Substitutions in a minibinder, round by round

The target is regulating synaptic membrane exocytosis protein 1-like from Enteropneusta, possibly a single domain of it.

Target sequence: MGNMVSEENPFGPGQIVEGRQREAENKLGEIQLSFSRRKGQLIIEVVRARGLTPKPGRITPAAPYVKLYLMWGRVCIGKKKTRTVEPSFVPVFQEQFAFSWEYTGKILQVKVWGNYDMLLDRKNFIGMVQIRLEQLSVPQSGEELNGWYKLLPVP

Starting minibinder sequence: GVPGETEAEGRARRAREIVLLKEDKADNQRNVEIVRASGYSGAEKARRIALLAEDIRINEAMIAMLRAQ

Predicted complex (target, then binder):
């Protein structure tokens, strides 16, 4: 089963919208994530993104990468980062990360960055997703829960 | 800890994680300066700096946690 988002609900499963994100008018793109369970772990795949925006004042795409933060309240208990891929508004990552499955009360933050100068590591924030993990219905069979998430500005 | 991991393996893993966190922190700090020097409005600068500052806080807290293990 692919994306569960309806036309009336542009957000992915468990997605949190807070602060000024409720009033965001700009389309920052979407990111596709996949969740599965394996041997007591939550496996998160950063699959791909689409509709990404350039840095203001530019028309060319940045070279994007994705940071994942597993948050328990204000405490980050896990942090992962994809490789930076070639410049694209529709990047493909296909990178998997394992976290402990016991995530009641935990939030996954997904932040998309773009690089314009790999030597100087100049980066531009593109958008983010926050996901309340207990609201996901990840199948115990090992089957994937896959969805598209609307990228939002900082709250 | 990681299941099946020796104490030596755990020390090596934590050391490497600390190196990566320090590198990420340095990158975030450089980007704070880039934002400060930018032509963004004051409000936009504040939002971008707050995002980077939170990442720095996380870098520092995780380093401290790994060192305490």
């Amino acid at each position: 089963m692919g994306n569960m988002v309806s036309e009336e609900n542009p957000f992915g499963p468990g997605q949190i919208v807070e602060g000024r994100q409720r009033e965001a008018e700009n389309k920052l793109g979407e990111i596709q994530l996949s969740f599965s369970r394996r041997k007591g772990q939550l496996i998160i795949e950063v699959v791909r993104a689409r509709g990404l925006t350039p840095k203001p004042g530019r028309i060319t795409p940045a070279a994007p990468y994705v940071k994942l933060y597993l948050m328990w309240g204000r405490v980050c208990i896990g942090k992962k980062k994809t490789r930076t891929v070639e410049p694209s508004f529709v990047p493909v990552f296909q990178e998997q990360f394992a976290f402990s499955w016991e995530y009641t009360g935990k939030i996954l933050q997904v932040k998309v960055w773009g690089n314009y100068d790999m030597l100087l590591d100049r980066k531009n924030f593109i958008g983010m997703v926050q996901i309340r993990l207990e609201q996901l219905s990840v199948p115990q069979s090992g089957e994937e829960l896959n969805g598209w998430y609307k990228l939002l500005p900082v709250p | 800890g990681v299941p099946g991991e020796t104490e030596a393996e755990g020390r090596a893993r934590r050391a490497r994680e600390i190196v990566l966190l320090k590198e990420d922190k340095a990158d975030n700090q450089r980007n704070v300066e880039i934002v400060r020097a930018s032509g963004y409005s004051g409000a936009e600068k504040a939002r971008r700096i707050a995002l980077l500052a939170e990442d720095i806080r996380i870098n520092e807290a995780m380093i401290a946690m790994l060192r305490a293990q």

All structures and binding effects here are computed predictions, not experimental findings.

Round 1. Binder Asp24, in the first helix, forms salt bridges with target Lys67 and Lys79, while binder Tyr40, in a loop, grazes target Lys55, Pro56 and Asn124. Claim: the D24S+Y40V variant is a better predicted binder than the starting design. Agree or disagree?

Prediction: Disagree; it is expected to bind far worse, and the starting design remains the running best. The variant cannot be placed reliably on the target. Losing a negative charge between lysines is a plausible cause, though the loop substitution may contribute.

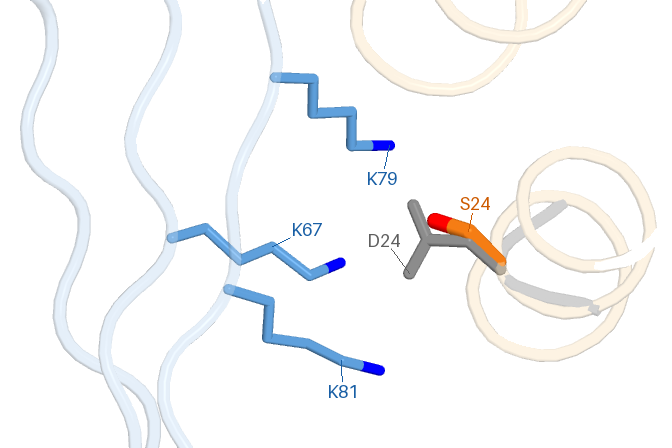
D24S is overlaid on the earlier pose near target Lys67, Lys79 and Lys81, with the old side chain gray, the new one orange and target residues blue. Each close-up shows one of several predicted models, with close polar atoms joined by dashes; a bond that most other predictions lack is treated as absent in the text.

Round 2. Binder Asn31, in the first helix, hydrogen-bonds to the backbone of target Asp121 and Lys123. Binder Asp55, in the second helix, rests against target Tyr69 and hydrogen-bonds to it. If the binder carried N31D+D55N, would its predicted binding get stronger?

Prediction: No, it would weaken sharply in the model, and the pair is dropped. No dependable pose emerges. Both substitutions nearly preserve shape, which suggests that charge or hydrogen bonding matters at one or both positions.

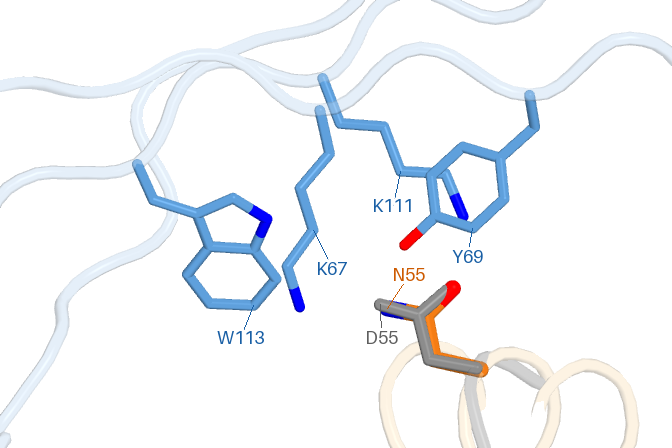
D55N is overlaid on the earlier pose near target Lys67, Tyr69, Lys111 and Trp113.

Round 3. Binder Ile58, in the second helix, nestles against target strand residues Tyr69, Met71 and Cys76. How does the I58Y variant compare with the running best in predicted affinity?

Prediction: It falls far short, so isoleucine stays. The model finds no convincing way to dock the variant. A large ring with a polar tip probably fits this mostly nonpolar patch less well than a compact, branched side chain.

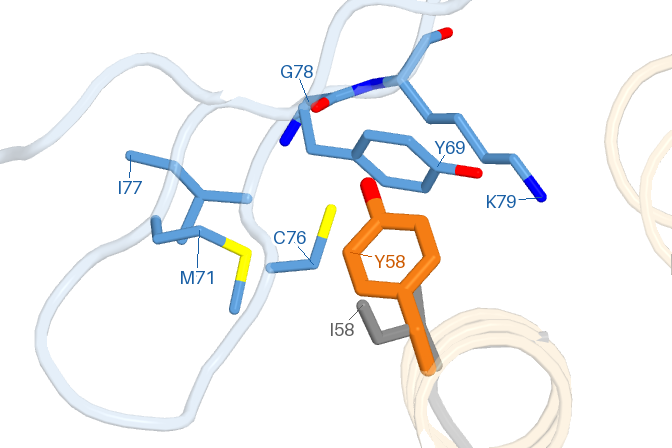
I58Y is overlaid on the earlier pose near target Tyr69, Met71 and Cys76 through Lys79.

Round 4. Binder Leu51, in the second helix, lies against target Lys111, Trp113, Phe125 and Val154. How would you rate L51P as a modification to binding?

Prediction: Beneficial, most likely, and L51P enters the running best. Proline keeps all of those partners except Lys111. Elsewhere, binder Arg47 is no longer close to the like charge of target Arg20, but binder Arg48 now nears target Lys55, and binder Asn31 loses its bond to the target Lys123 backbone. Proline often disrupts helices, yet here its compact ring may sit well on the target's aromatic side chains.

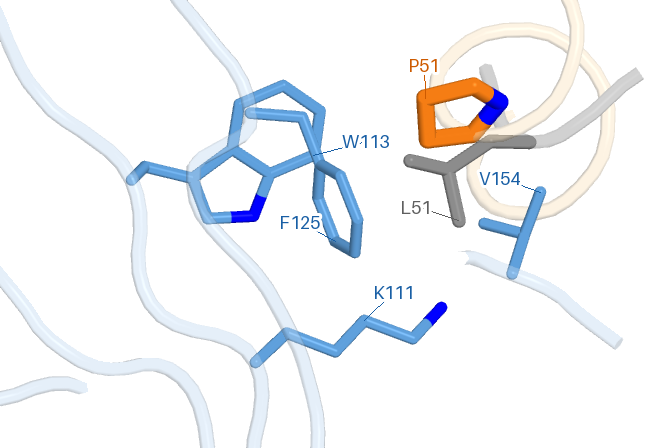
L51P is shown with target Lys111, Trp113, Phe125 and Val154.

Round 5. Binder Tyr40 only brushes target Lys55. Binder Arg57, in the second helix, leans on target Arg74 and hydrogen-bonds to its backbone despite their like charges. Claim: the Y40D+R57Q variant is a better predicted binder than the running best. Agree or disagree?

Prediction: Disagree; it is modelled to bind worse and is set aside. Neither new residue holds a steady contact. Binder Glu54 and Asp55 gain salt bridges to target Lys111 and Lys79 respectively, while Asp55 loses its bridge to Lys111. Letting go of target Arg74 may cost more than relieving the repulsion gains, though the two substitutions cannot be separated.

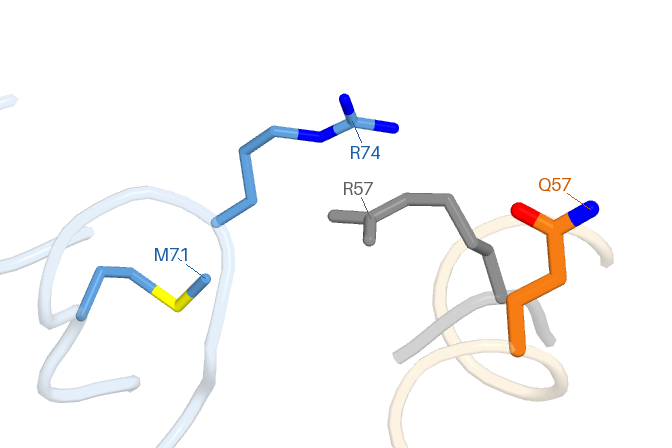
R57Q is shown with target Met71 and Arg74.

Round 6. Binder Arg30, in the first helix, has no lasting target contact, and binder Ile58 sits on target Tyr69, Met71 and Cys76. If the binder carried R30H+I58F, would its predicted binding get stronger?

Prediction: No, it is expected to weaken instead, so neither is kept. Binder His30 skims target Arg122. Binder Phe58 retains the isoleucine's partners and adds target Gln109, but neighboring binder Arg57 loses its hold on target Arg74. Together with I58Y, this suggests that an aromatic ring is too bulky here, although R30H may share the blame.

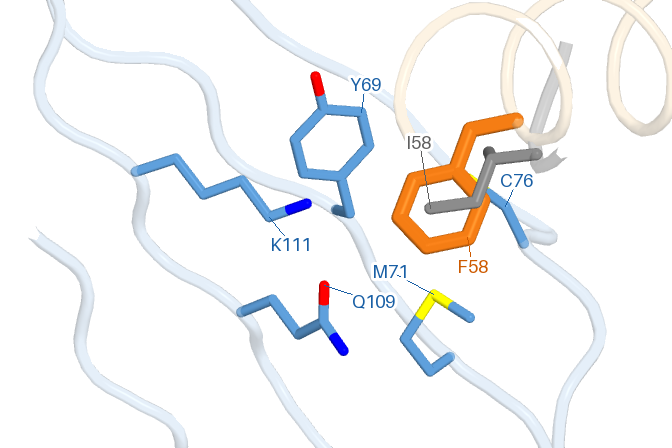
I58F is shown with target Tyr69, Met71, Cys76, Gln109 and Lys111.

Round 7. Binder Asn31 now simply rests on target Lys123. Binder Arg48, in the second helix, touches target Pro56 and lies near the positive charge of target Lys55. I would like to know how N31Q+R48Y compares with the running best in predicted affinity.

Prediction: It outperforms the running best in the model, and both substitutions are carried forward. Binder Gln31 hydrogen-bonds to the backbone of target Leu120, Arg122 and Lys123 and presses against Asp121 and Lys123 in the same loop. Binder Tyr48 keeps the contact with target Pro56 without the repulsion. Glutamine's longer reach and the removal of a positive charge could each help, but neither is tested alone.

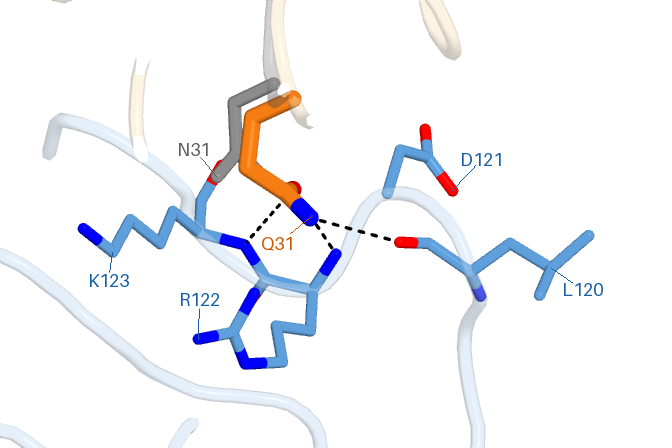
N31Q is shown with target Leu120, Asp121, Arg122 and Lys123.

Round 8. Binder Met62, in the second helix, contacts target Cys76 and Lys79. How would you rate M62Y as a modification to binding?

Prediction: Beneficial, most likely, and it joins the running best. Tyrosine lies along the target strand across Cys76, Ile77, Gly78 and Lys79. Binder Ile58 also gains contact with target Met71, and binder Met65 with target Ile77. Because glycine has no side chain, this stretch may offer an open surface that suits a flat ring.

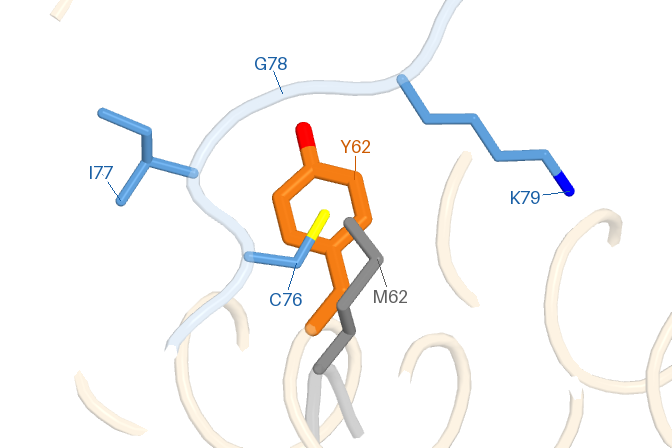
M62Y is shown with target Cys76, Ile77, Gly78 and Lys79.

Round 9. Binder Tyr62 covers the target strand from Cys76 to Lys79. Claim: the Y62N variant is a better predicted binder than the running best. Agree or disagree?

Prediction: Disagree; its computed binding is worse, and tyrosine stays. Asparagine touches target Cys76 and hydrogen-bonds to its backbone but gives up the rest of that stretch. Binder Gln31 also loses part of its grip on the target loop. The new hydrogen bond apparently cannot replace broad packing.

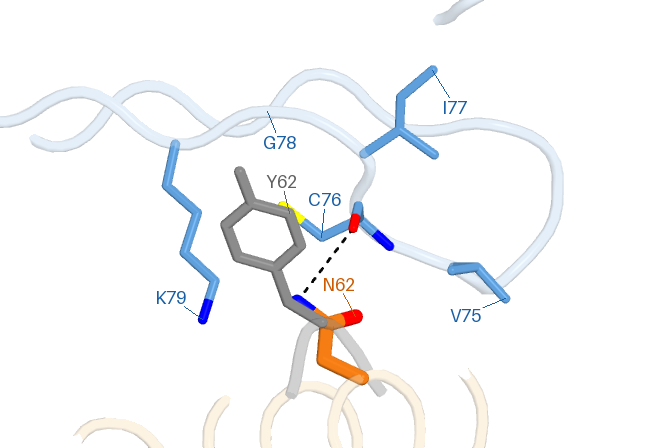
Y62N is shown with target Val75 through Lys79.

Round 10. Binder Pro51 sits against target Trp113 and Phe125. If the binder carried P51T, would its predicted binding get stronger?

Prediction: No, it is expected to weaken greatly, so proline is retained. Threonine touches the same aromatic residues. Binder Asp55 stops packing against target Tyr69, while binder Asn59 gains a hydrogen bond to target Lys79. A polar hydroxyl may suit this spot less well than proline or leucine does, but the contacts do not explain so large a loss.

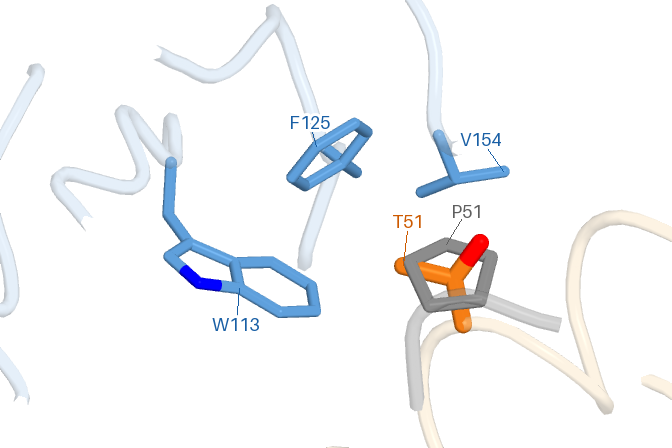
P51T is shown with target Trp113, Phe125 and Val154.

Round 11. Binder Asp27, in the first helix, forms salt bridges with target Arg122 and Lys123. Could you tell me how the D27I variant compares with the running best in predicted affinity?

Prediction: It falls far short and is discarded. Isoleucine scarcely reaches either residue, and binder Gln31 trades its bonds to the backbone of target Leu120 and Arg122 for one to target Asp121. This positively charged part of the loop appears to need an acidic partner.

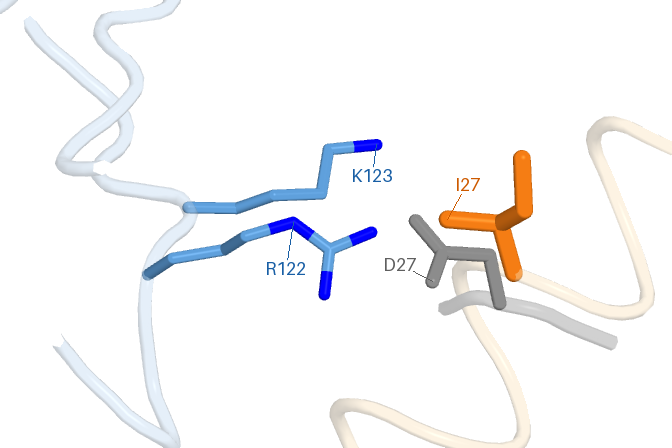
D27I is shown with target Arg122 and Lys123.

Round 12. Binder Gln31 hydrogen-bonds to the backbone of target Leu120, Arg122 and Lys123, and binder Tyr40 now hydrogen-bonds to target Asp121. How would you rate Q31K+Y40L as a modification to binding?

Prediction: Very harmful, most likely, and the running best stands. The pose is too uncertain to read contacts from. Lysine cannot both donate and accept hydrogen bonds as an amide does, and it would bring positive charge near target Arg122 and Lys123. Leucine, meanwhile, lacks tyrosine's hydroxyl, so either substitution could be responsible.

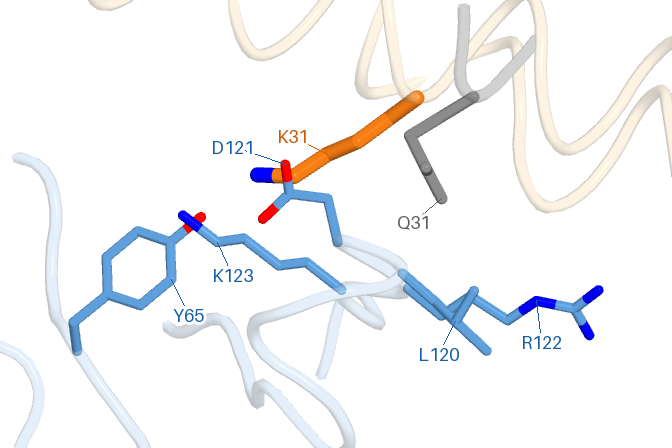
Q31K is overlaid on the earlier pose near target Tyr65 and Leu120 through Lys123.

Round 13. In the binder's second helix, Glu54 grazes target Lys111, and binder Met65 lies on target Val75 and Ile77. Claim: the E54R+M65L variant is a better predicted binder than the running best. Agree or disagree?

Prediction: Disagree; it is expected to bind far worse and is not kept. The binder shifts, neither new residue finds a steady partner, and binder Ile58 loses target Met71. Arginine may be repelled by target Lys111, and leucine may lack methionine's reach, but their shares of the loss are unknown.

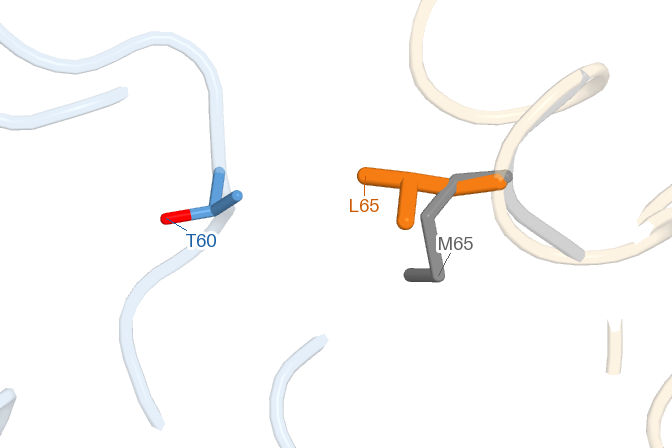
M65L is shown with target Thr60, with the old binder overlaid on the new pose.

Round 14. Binder Glu54 makes only glancing contact with target Lys111. If the binder carried E54A, would its predicted binding get stronger?

Prediction: No, modelled binding would stay about the same, and glutamate remains. Alanine also just brushes target Lys111. The acid seems dispensable, so the previous round's loss more likely comes from adding arginine, replacing methionine, or both.

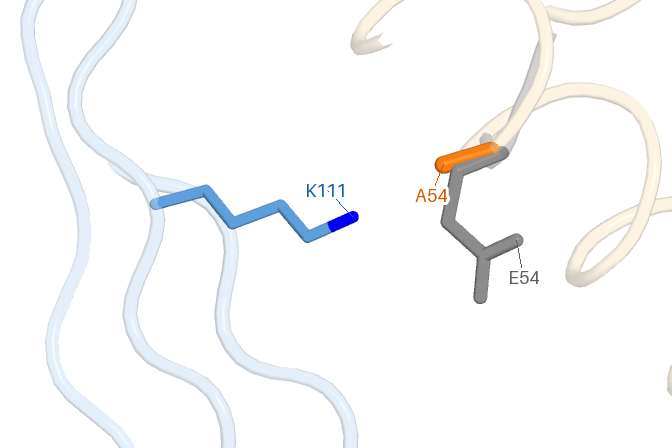
E54A is shown with target Lys111.

Round 15. Binder Leu21, in the first helix, rests against target Lys79. How does the L21Q variant compare with the running best in predicted affinity?

Prediction: It matches the running best closely, and leucine is kept. Glutamine makes only faint contact with target Lys79, which suggests that this packing contributes little.

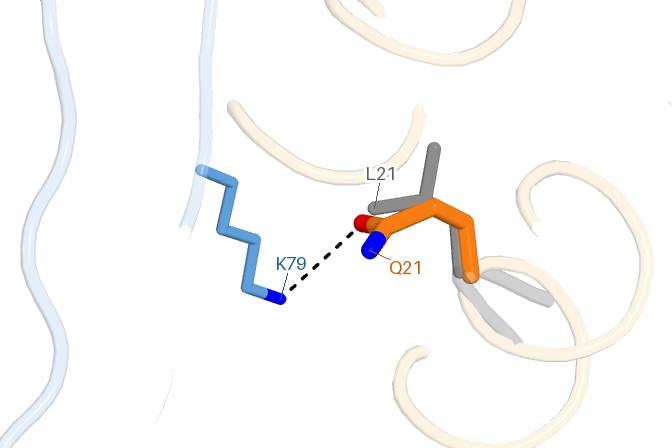
L21Q is shown with target Lys79.

Round 16. Binder Asp27 pairs with the charges of target Arg122 and Lys123, while binder Arg57 lies against target Arg74 and bonds to its backbone. How would you rate D27Y+R57Y as a modification to binding?

Prediction: Very harmful, most likely, so both are dropped. Binder Tyr27 touches target Lys123 and binder Tyr57 touches target Arg74, but the salt bridges and the backbone hydrogen bond are gone. Judging from D27I, losing the acid could be enough to explain the result, which leaves the cost of R57Y uncertain.

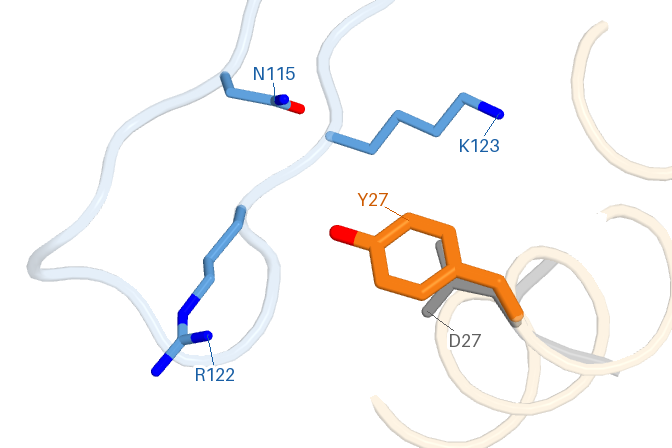
D27Y is shown with target Asn115, Arg122 and Lys123.

Round 17. Binder Leu52, in the second helix, leans on target Trp113. Claim: the L52I variant is a better predicted binder than the running best. Agree or disagree?

Prediction: Disagree; computed binding is about equal, and leucine stays. Isoleucine meets target Trp113 too, so either of these similarly sized hydrophobic side chains seems to serve.

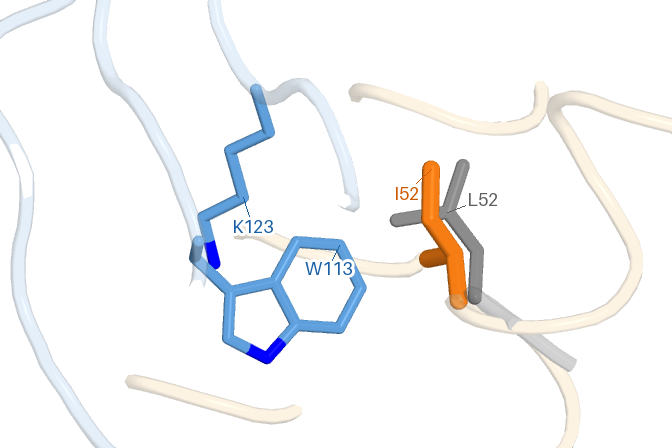
L52I is shown with target Trp113 and Lys123.

The best design overall carries N31Q+R48Y+P51 in place of Leu51 and Tyr62 in place of Met62, that is, N31Q+R48Y+L51P+M62Y. It is predicted to bind far better than the start, with a confidently modelled interface.

Final sequence: GVPGETEAEGRARRAREIVLLKEDKADNQRQVEIVRASGYSGAEKARYIAPLAEDIRINEAYIAMLRAQ

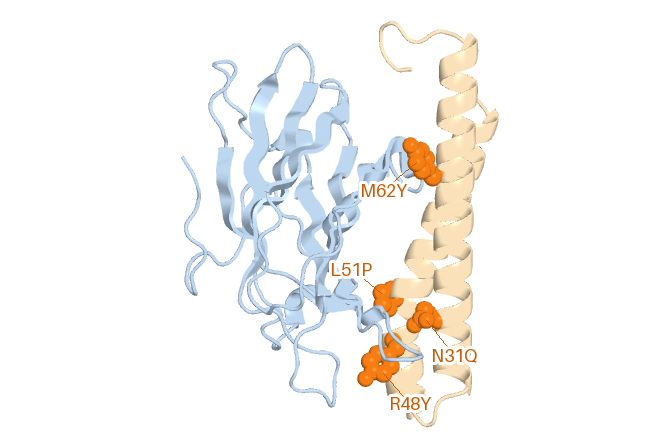
The whole final complex is shown with the target pale blue, the binder pale orange and the side chains that differ from the start as orange spheres.

What does this target want from a binder? The predictions favor acids facing its basic residues: binder Asp24 against target Lys67, Lys79 and Lys123, binder Asp27 against target Arg122 and Lys123, and binder Asp55 against target Lys67 and Lys111, with a hydrogen bond to target Tyr69. Of these acids, only Asp27 is tested alone. They also favor, as a pair, binder Gln31 bonding to the target's loop backbone and an uncharged binder Tyr48 beside target Pro56.

For packing, the predictions favor a shape matched to each patch: proline at binder position 51 on target Trp113 and Phe125, isoleucine at 58 on target Tyr69, Met71 and Cys76, and a broad tyrosine at 62 along target Cys76 to Lys79. Binder Tyr40, Arg57 and Met65 seem worth keeping, though that evidence comes from paired substitutions. Binder positions 21, 52 and 54 tolerate glutamine, isoleucine and alanine respectively.

The predictions argue against removing the binder's interface aspartates, putting an aromatic ring at 58, or placing small polar residues at 51 or 62. More tentatively, they argue against positive charge at binder positions 31 and 54, where the target is already basic.